Side-chain swaps in a minibinder against a Bacillus DMP19 domain protein

This site asks a binder to cover aromatic and aliphatic side chains that lie among acidic and other polar groups, which give up their water only at a cost. The surface is mostly helical and belongs to a DNA mimic protein DMP19 C-terminal domain-containing protein from an unclassified Bacillus.

The target sequence is: MKNKAKRNDAPNRDEIWNTVLATLTITEDLEDNPTLRESSILFYYYAELESGGHEAWLNWLSEDIAQAGIDNYLNELTDILKKIGADSYAEILYTYGKDMWELHLALENSGKGEKRFYEIIHKADAAYYKLDGNLQLLIEDYFVENYSQLVGEN

The starting minibinder has 69 residues: PMEYLEEMLDFLEENPGKISEEELKELLAEMKEDIVEEYSGVLSYRQLAKILAVFAGVIFKFWQKLQAQ

This is the structural model for those sequences.
């Protein structure tokens, strides 16, 4: 992976995408960079939805969700979704997000609620896929607009 | 785990236009399973989640670039 871009050419969208993602990977403490923290929450939601849906998101991000608390985590995620113009995606989380988390915990703790959990997961996933990949483009635009803040050109 | 990323990017570059989106998702799932199997005793669950998500993001973008040429 290339180091920071010098003053030759401005990075194109693909280079920005890769550089921001690399920055997310190497940055341990995101609390000192709110824009990078928001981008992390946003990107990992997108990435998990593209690979395994809301079940994957809950499984892989469970420690982060638990540490922040579901209400706080959903507020952060829906706020950044609205900020980038992804209001339709935020509506999915307003509708299903807390229920999915609570059913995830019930299933993990007692093995109960499996049918209801997957009913909610399938509805949330269907709503996501109906929007047909629009989220990636919105994230790309956001990374381009905020590149210097995200990759630490201070 | 960088070797997995490099091998996938090489594979896609050698097969431009031959890999459908559905096939790509299957390749990514297999790669993720392989990385988890090899590194689960070395990396935490949280570290694996981040690496897998980033690799998927880089690979998907590269694949899209190849489809557009």
């Amino acid at each position: 992976m290339k180091n920071k871009a010098k003053r030759n050419d401005a990075p194109n969208r693909d280079e920005i995408w890769n550089t921001v993602l690399a920055t997310l990977t190497i940055t341990e403490d995101l609390e000192d960079n709110p824009t990078l923290r928001e981008s992390s929450i946003l990107f990992y939601y997108y990435a998990e939805l593209e690979s395994g849906g809301h079940e994957a998101w809950l499984n892989w991000l469970s420690e982060d969700i638990a540490q922040a608390g579901i209400d706080n985590y959903l507020n952060e995620l829906t706020d950044i979704l609205k900020k980038i113009g992804a209001d339709s995606y935020a509506e999915i989380l307003y509708t299903y997000g807390k229920d999915m988390w609570e059913l995830h915990l019930a299933l993990e703790n007692s093995g109960k609620g499996e049918k209801r959990f997957y009913e909610i997961i399938h509805k949330a996933d269907a709503a996501y896929y109906k929007l047909d990949g629009n989220l990636q483009l919105l994230i790309e635009d956001y990374f381009v607009e905020n590149y210097s803040q995200l990759v630490g050109e201070n | 785990p960088m070797e997995y990323l490099e091998e996938m990017l090489d594979f896609l570059e050698e097969n431009p236009g031959k890999i459908s989106e559905e096939e790509l998702k299957e390749l990514l799932a297999e790669m993720k399973e392989d990385i988890v199997e090899e590194y689960s005793g070395v990396l935490s669950y949280r570290q694996l989640a981040k690496i897998l998500a980033v690799f998927a993001g880089v690979i998907f973008k590269f694949w899209q670039k190849l489809q557009a040429q």

Every structure here, and every gain, loss or tie, is a computed estimate rather than a measurement. Each candidate is made from the baseline, meaning the best design so far, and is compared with it.

The Y45L form of the binder is predicted to grip the target about as tightly as the starting design. Tyr45, on binder helix 3, lies against target Asn59 and Trp60 and hydrogen bonds to the Asn59 backbone. Leucine keeps only the Trp60 contact, which suggests that covering this ring is the more useful job. The baseline keeps tyrosine.

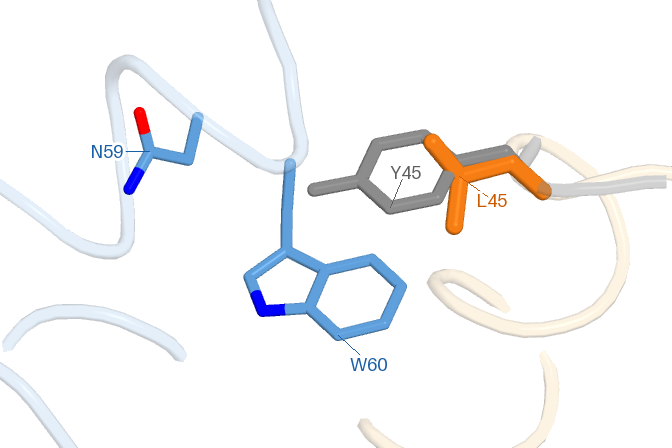
Y45L is shown with the old side chain in gray, the new one in orange, and target Asn59 and Trp60 in blue. The close-ups each come from a single predicted structure, whose polar contacts are dashed; the text goes by what most predictions agree on, which may be fewer bonds.

What A53L produces is much weaker predicted binding. Binder Ala53, in helix 3, rests against target Tyr44, and with leucine there the binder cannot be placed reliably. The space probably fits a methyl group but not a long branched chain, so alanine stays.

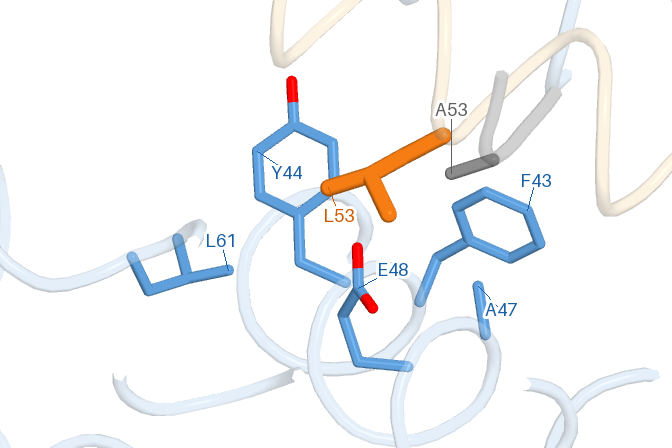
A53L is shown with target Phe43, Tyr44, Ala47 and Glu48.

If K50Y is introduced into helix 3, binding is expected to weaken sharply. Binder Lys50 also lies against target Tyr44, and the swap leaves no trustworthy model of the complex. A rigid ring may not fit where a flexible chain does. Lysine is retained.

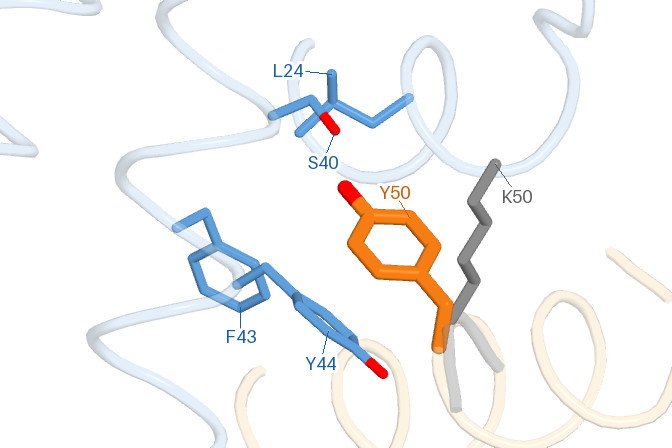
K50Y is shown with target Leu24, Phe43 and Tyr44.

The thing to know about K61D is that it greatly weakens the modelled interaction. Lys61, on binder helix 3, forms salt bridges with target Asp14 and Glu140 and leans on Trp17. The aspartate variant finds no dependable placement, plausibly because it sets a short, negative side chain between two acids. The swap is dropped.

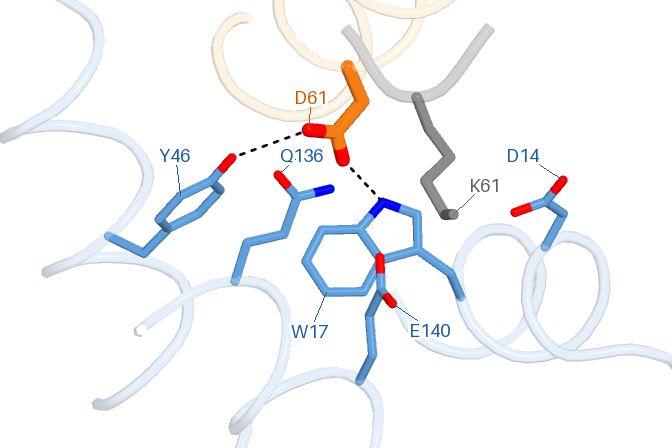
K61D is shown with target Asp14, Trp17 and Glu140.

The Y45I variant's predicted engagement with the target remains about steady. Like leucine, isoleucine touches target Trp60 and gives up the tyrosine's packing and hydrogen bond with Asn59. Either aliphatic shape seems an adequate cover for the indole, and the baseline is unchanged.

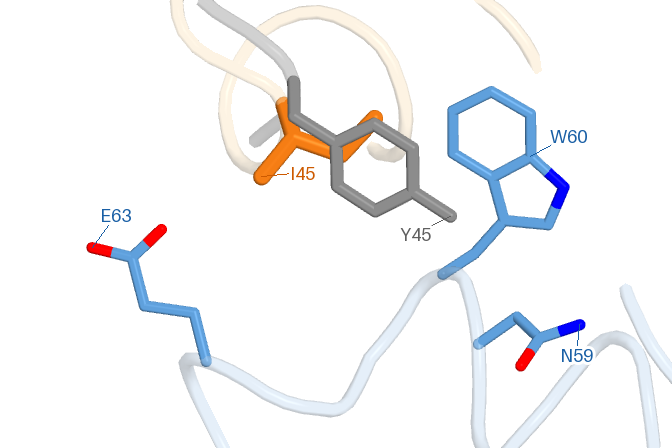
Y45I is shown with target Asn59, Trp60 and Glu63.

For K61M, the computed change in binding is a decrease. Methionine has roughly the reach of lysine but cannot form its salt bridges to target Asp14 and Glu140, and the bound arrangement becomes uncertain. The loss is smaller than with aspartate, as might follow from removing a polar partner without adding repulsion. Lysine stays.

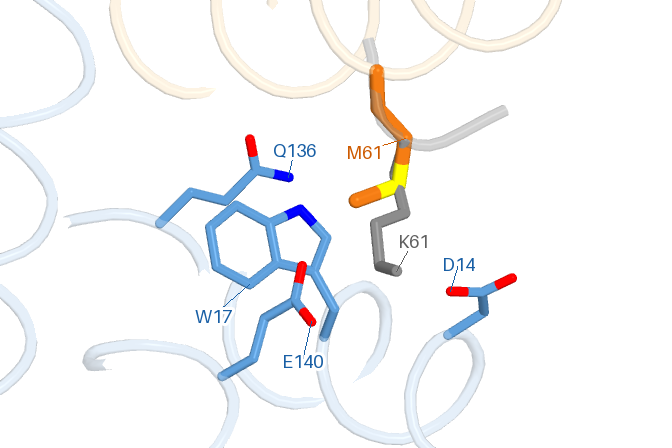
K61M is shown with target Asp14, Trp17 and Glu140.

The Q64N form is predicted to hold the target less tightly. Binder Gln64, late in helix 3, hydrogen bonds to target Gln136. Asparagine carries the same amide on a shorter chain and may not reach, although there is no reliable structure to confirm this. The candidate is set aside.

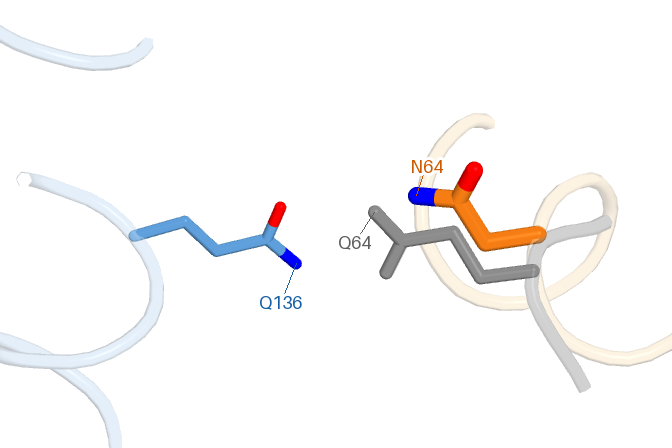
Q64N is shown with target Gln136.

What Y45H and F60L produce together is tighter predicted binding. Both are in binder helix 3. His45 keeps the Trp60 packing, hydrogen bonds to the backbone at target Trp60 as well as Asn59, and touches Glu63. Binder Phe60 only grazes target Tyr46 and Gln136, whereas Leu60 settles against Glu50. Elsewhere, binder Leu48 meets target Trp60 and binder Lys50 meets target Thr25. The helix may sit more snugly, but neither swap can be credited alone. Both enter the baseline.

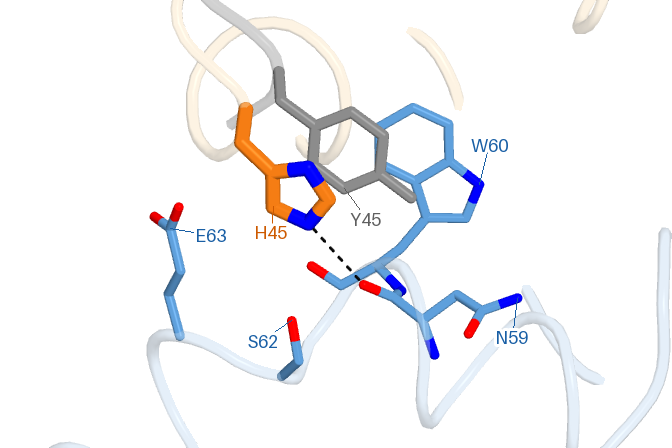
Y45H is shown with target Asn59, Trp60 and Glu63.

If A49S and L52F are introduced together, binding is expected to weaken. Ala49 and Leu52, in binder helix 3, both touch target Trp60. Serine keeps that contact, phenylalanine lies against target Ser51 instead, and binder His45 loses target Glu63. Poorer nonpolar cover for the tryptophan is a possible cause, though the two effects cannot be separated. Neither swap is kept.

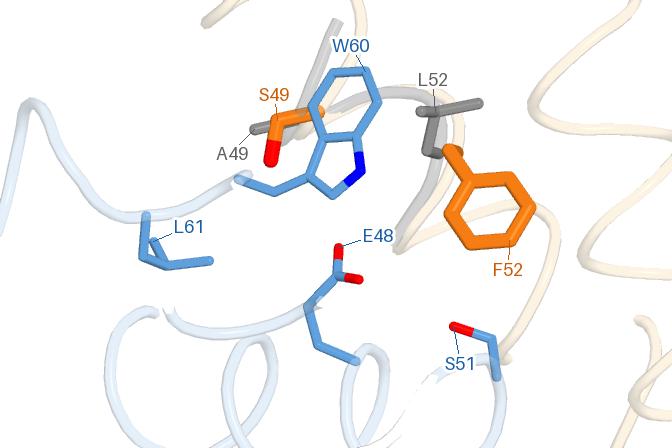
A49S and L52F are shown with target Glu48, Ser51 and Trp60.

The thing to know about K61Y is that it strengthens the modelled interaction. Tyrosine gives up the salt bridges to target Asp14 and Glu140, but hydrogen bonds to Asp14 and lies against both acids and Trp17. The gain comes even as binder Lys50 loses contact with target Thr25 and Tyr44. Taken with the aspartate and methionine results, this suggests that the position needs reach and a hydrogen bond donor more than a positive charge. Tyr61 joins the baseline.

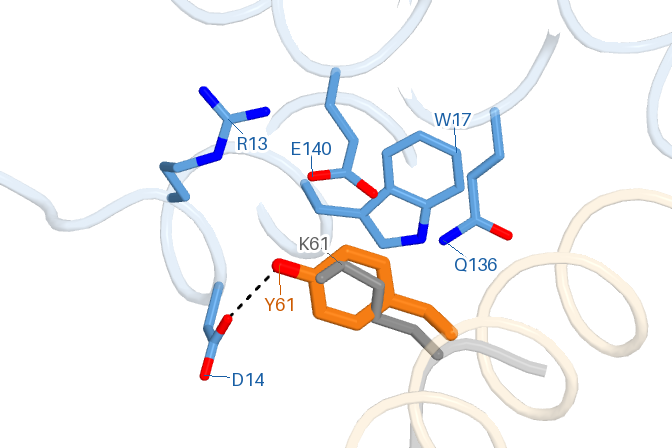
K61Y is shown with target Asp14, Trp17 and Glu140.

The R46K variant's engagement is predicted to hold roughly steady. Arg46, on binder helix 3, makes a salt bridge with target Asp64 and a hydrogen bond to Gln67. Lysine preserves only the salt bridge, so the charge pairing appears to be enough. Arginine remains in the baseline.

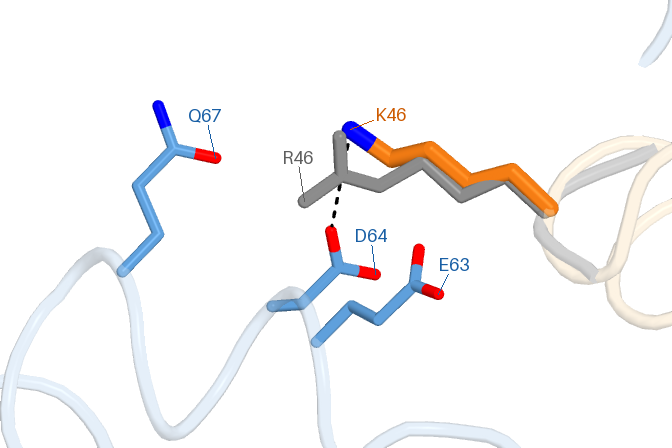
R46K is shown with target Glu63, Asp64 and Gln67.

For L60Y, the computed change in binding is a large decrease. In the current baseline, binder Leu60 fits against target Tyr46 and Glu50. Tyrosine yields no convincing complex, perhaps because its long, flat ring cannot use the same space. Leucine stays.

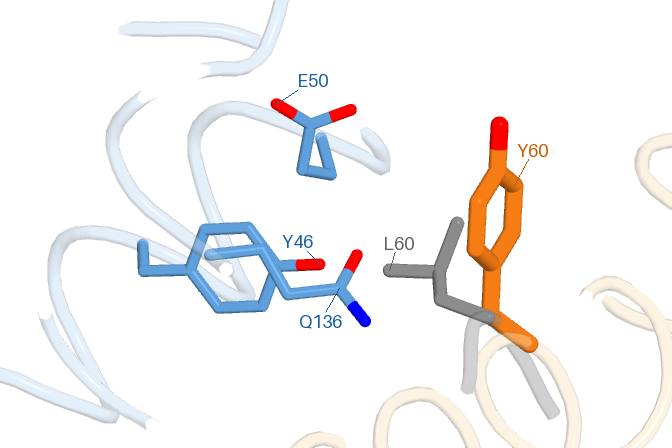
L60Y is shown with target Tyr46, Glu50 and Gln136.

The A56V form is predicted to grip the target more tightly. Ala56, in binder helix 3, hardly reaches target Ala47 and Ser51, while valine makes proper contact with both. Its two extra methyl groups seem to fill a small gap. Val56 is carried forward.

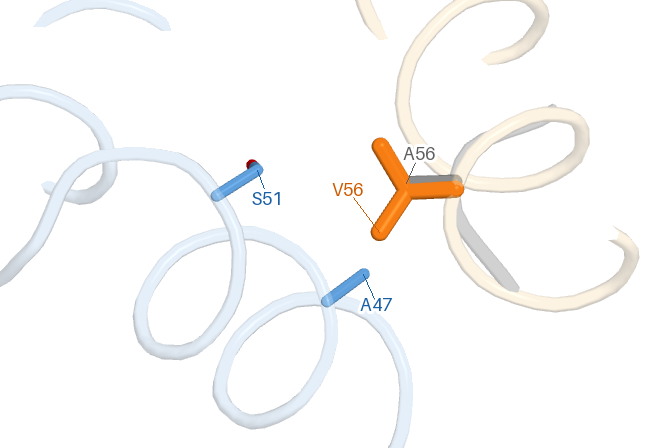
A56V is shown with target Ala47 and Ser51.

What L60Y produces on the baseline that now carries Val56 is, again, much weaker predicted binding. This time the complex can be modelled, and the tyrosine only brushes target Tyr46, Glu50 and Gln136, where leucine sits firmly against the first two. The original phenylalanine also makes little contact, so aromatic rings appear to suit this spot poorly. Leucine is kept.

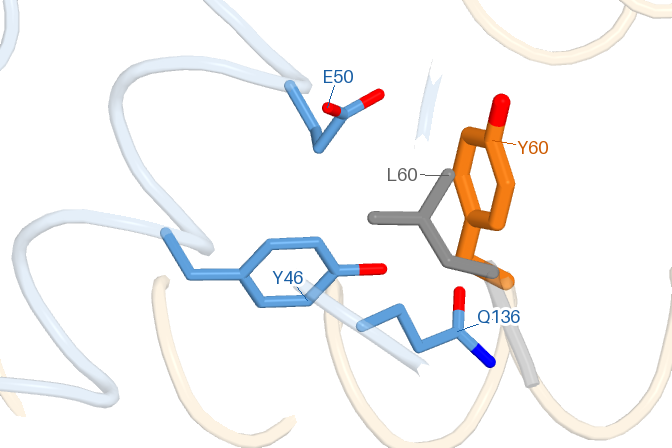
L60Y is shown beside target Tyr46, Glu50 and Gln136.

If K32T is introduced into helix 2, binding is expected to weaken. Binder Lys32 forms a salt bridge with target Glu48, and both touches and hydrogen bonds to Ser51. Threonine, presumably too short and lacking the charge, makes no lasting contact, and binder Leu60 also loses target Tyr46. The swap is discarded.

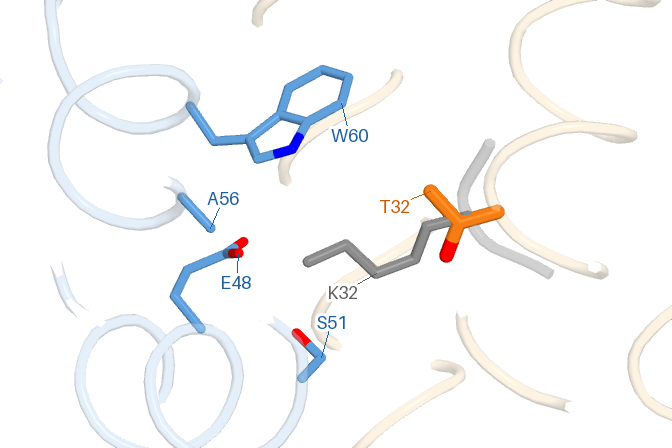
K32T is shown with target Glu48, Ser51 and Trp60.

The thing to know about E21K is that it strengthens the predicted interaction. Glu21, on binder helix 2, holds a negative charge close to target Glu50, and lysine turns that likely repulsion into a salt bridge. Binder Lys25 also gains contact with target Ser51 and Gly52, as though the helix can now come closer. Lys21 becomes part of the baseline.

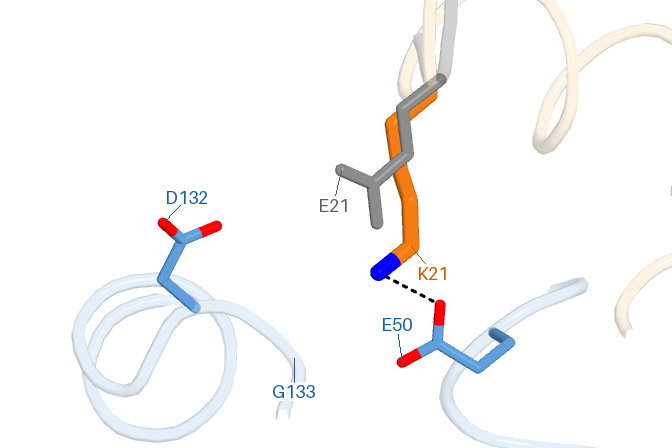
E21K is shown with target Glu50, Asp132 and Gly133.

The G57D variant's predicted engagement fades sharply. Gly57, in binder helix 3, hydrogen bonds through its backbone to target Trp17, and with aspartate no credible bound arrangement emerges. So close an approach probably leaves little room for a side chain, particularly a charged one. Glycine stays.

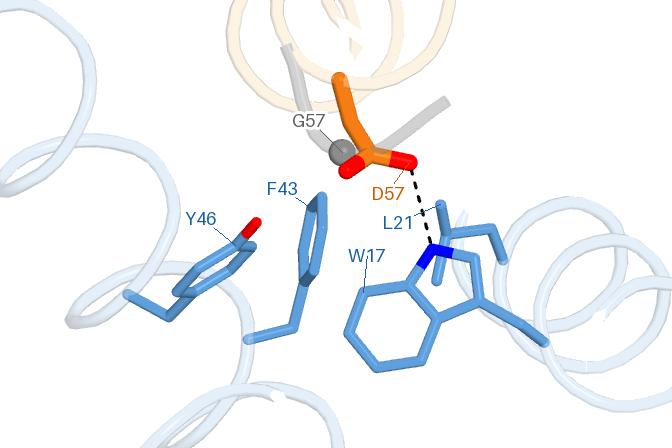
G57D is shown with target Trp17, Leu21, Phe43 and Tyr46.

For L28E, the computed change in binding is a decrease. Leu28, on binder helix 2, rests on target Ser51. Glutamate only skims Ser51 and Glu50, and binder Lys25 loses target Gly52. The swap seems to trade useful packing for an acid beside another acid, and it is not kept.

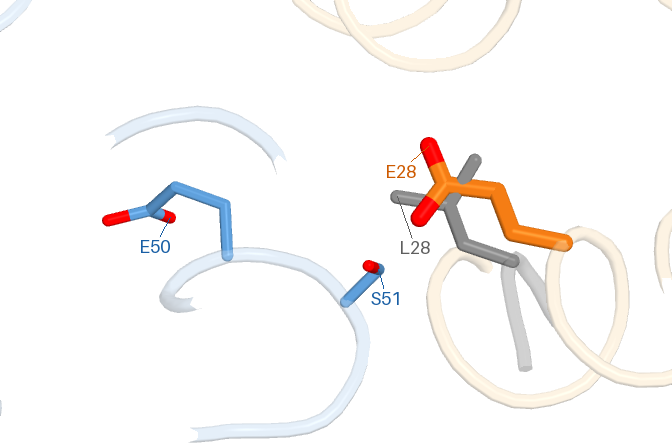
L28E is shown with target Glu50 and Ser51.

The V54I form is predicted to grip the target about as tightly as the baseline. Val54, in binder helix 3, touches target Leu21, and isoleucine extends to Leu24 and Phe43 too. Binder Lys50 gains a hydrogen bond to the backbone of target Thr25, while binder Lys25 loses target Ser51 and Gly52. These changes may offset each other, but the contacts alone do not settle it. Valine remains.

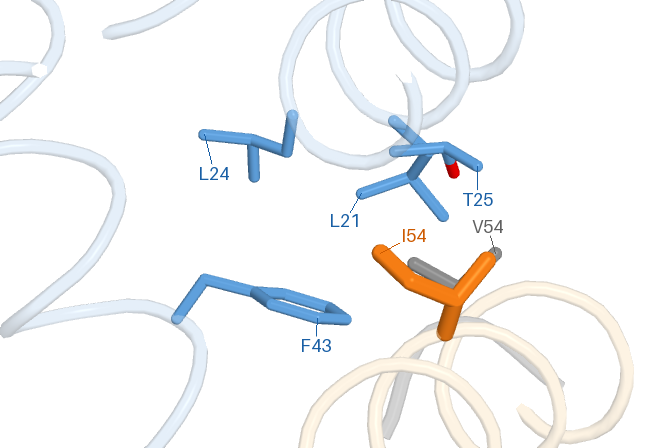
V54I is shown with target Leu21, Leu24, Thr25 and Phe43.

The best design overall carries E21K, Y45H, A56V, F60L and K61Y. It is predicted to bind far better than the starting design, and its interface is modelled with confidence.

Its sequence is: PMEYLEEMLDFLEENPGKISKEELKELLAEMKEDIVEEYSGVLSHRQLAKILAVFVGVILYFWQKLQAQ

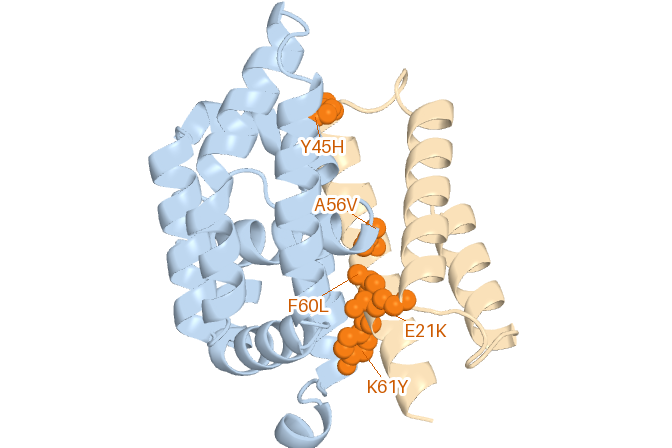
The whole final complex is shown with the target in pale blue, the binder in pale orange, and the side chains that differ from the start as orange spheres.

The predictions favor a binder whose helix 3 matches side-chain size closely to the target. Binder Ala53 against target Tyr44 and binder Gly57 against target Trp17 are best left small. Valine suits position 56, against target Ala47 and Ser51, and either valine or isoleucine serves at 54, over target Leu21. Position 60 prefers leucine, against target Tyr46 and Glu50. Position 61 does best with tyrosine, which offers target Trp17 a ring and Asp14 a hydrogen bond. Target Trp60 is surrounded by binder Val36, His45, Leu48, Ala49 and Leu52, a largely nonpolar group in which position 45 tolerates several shapes.

Around this core, the predictions favor long, positive side chains facing the target's acids: binder Lys21 with Glu50, Lys32 with Glu48, and arginine or lysine at 46 with Asp64. The final model also pairs binder Lys65 with target Asp14 and sets binder Lys25 and Leu28 against target Ser51. The predictions disfavor acids at binder positions 21, 28, 57 and 61, leucine at 53, tyrosine at 50 or 60, methionine at 61, the shorter side chains tried at 32 and 64, and the combination of serine at 49 with phenylalanine at 52.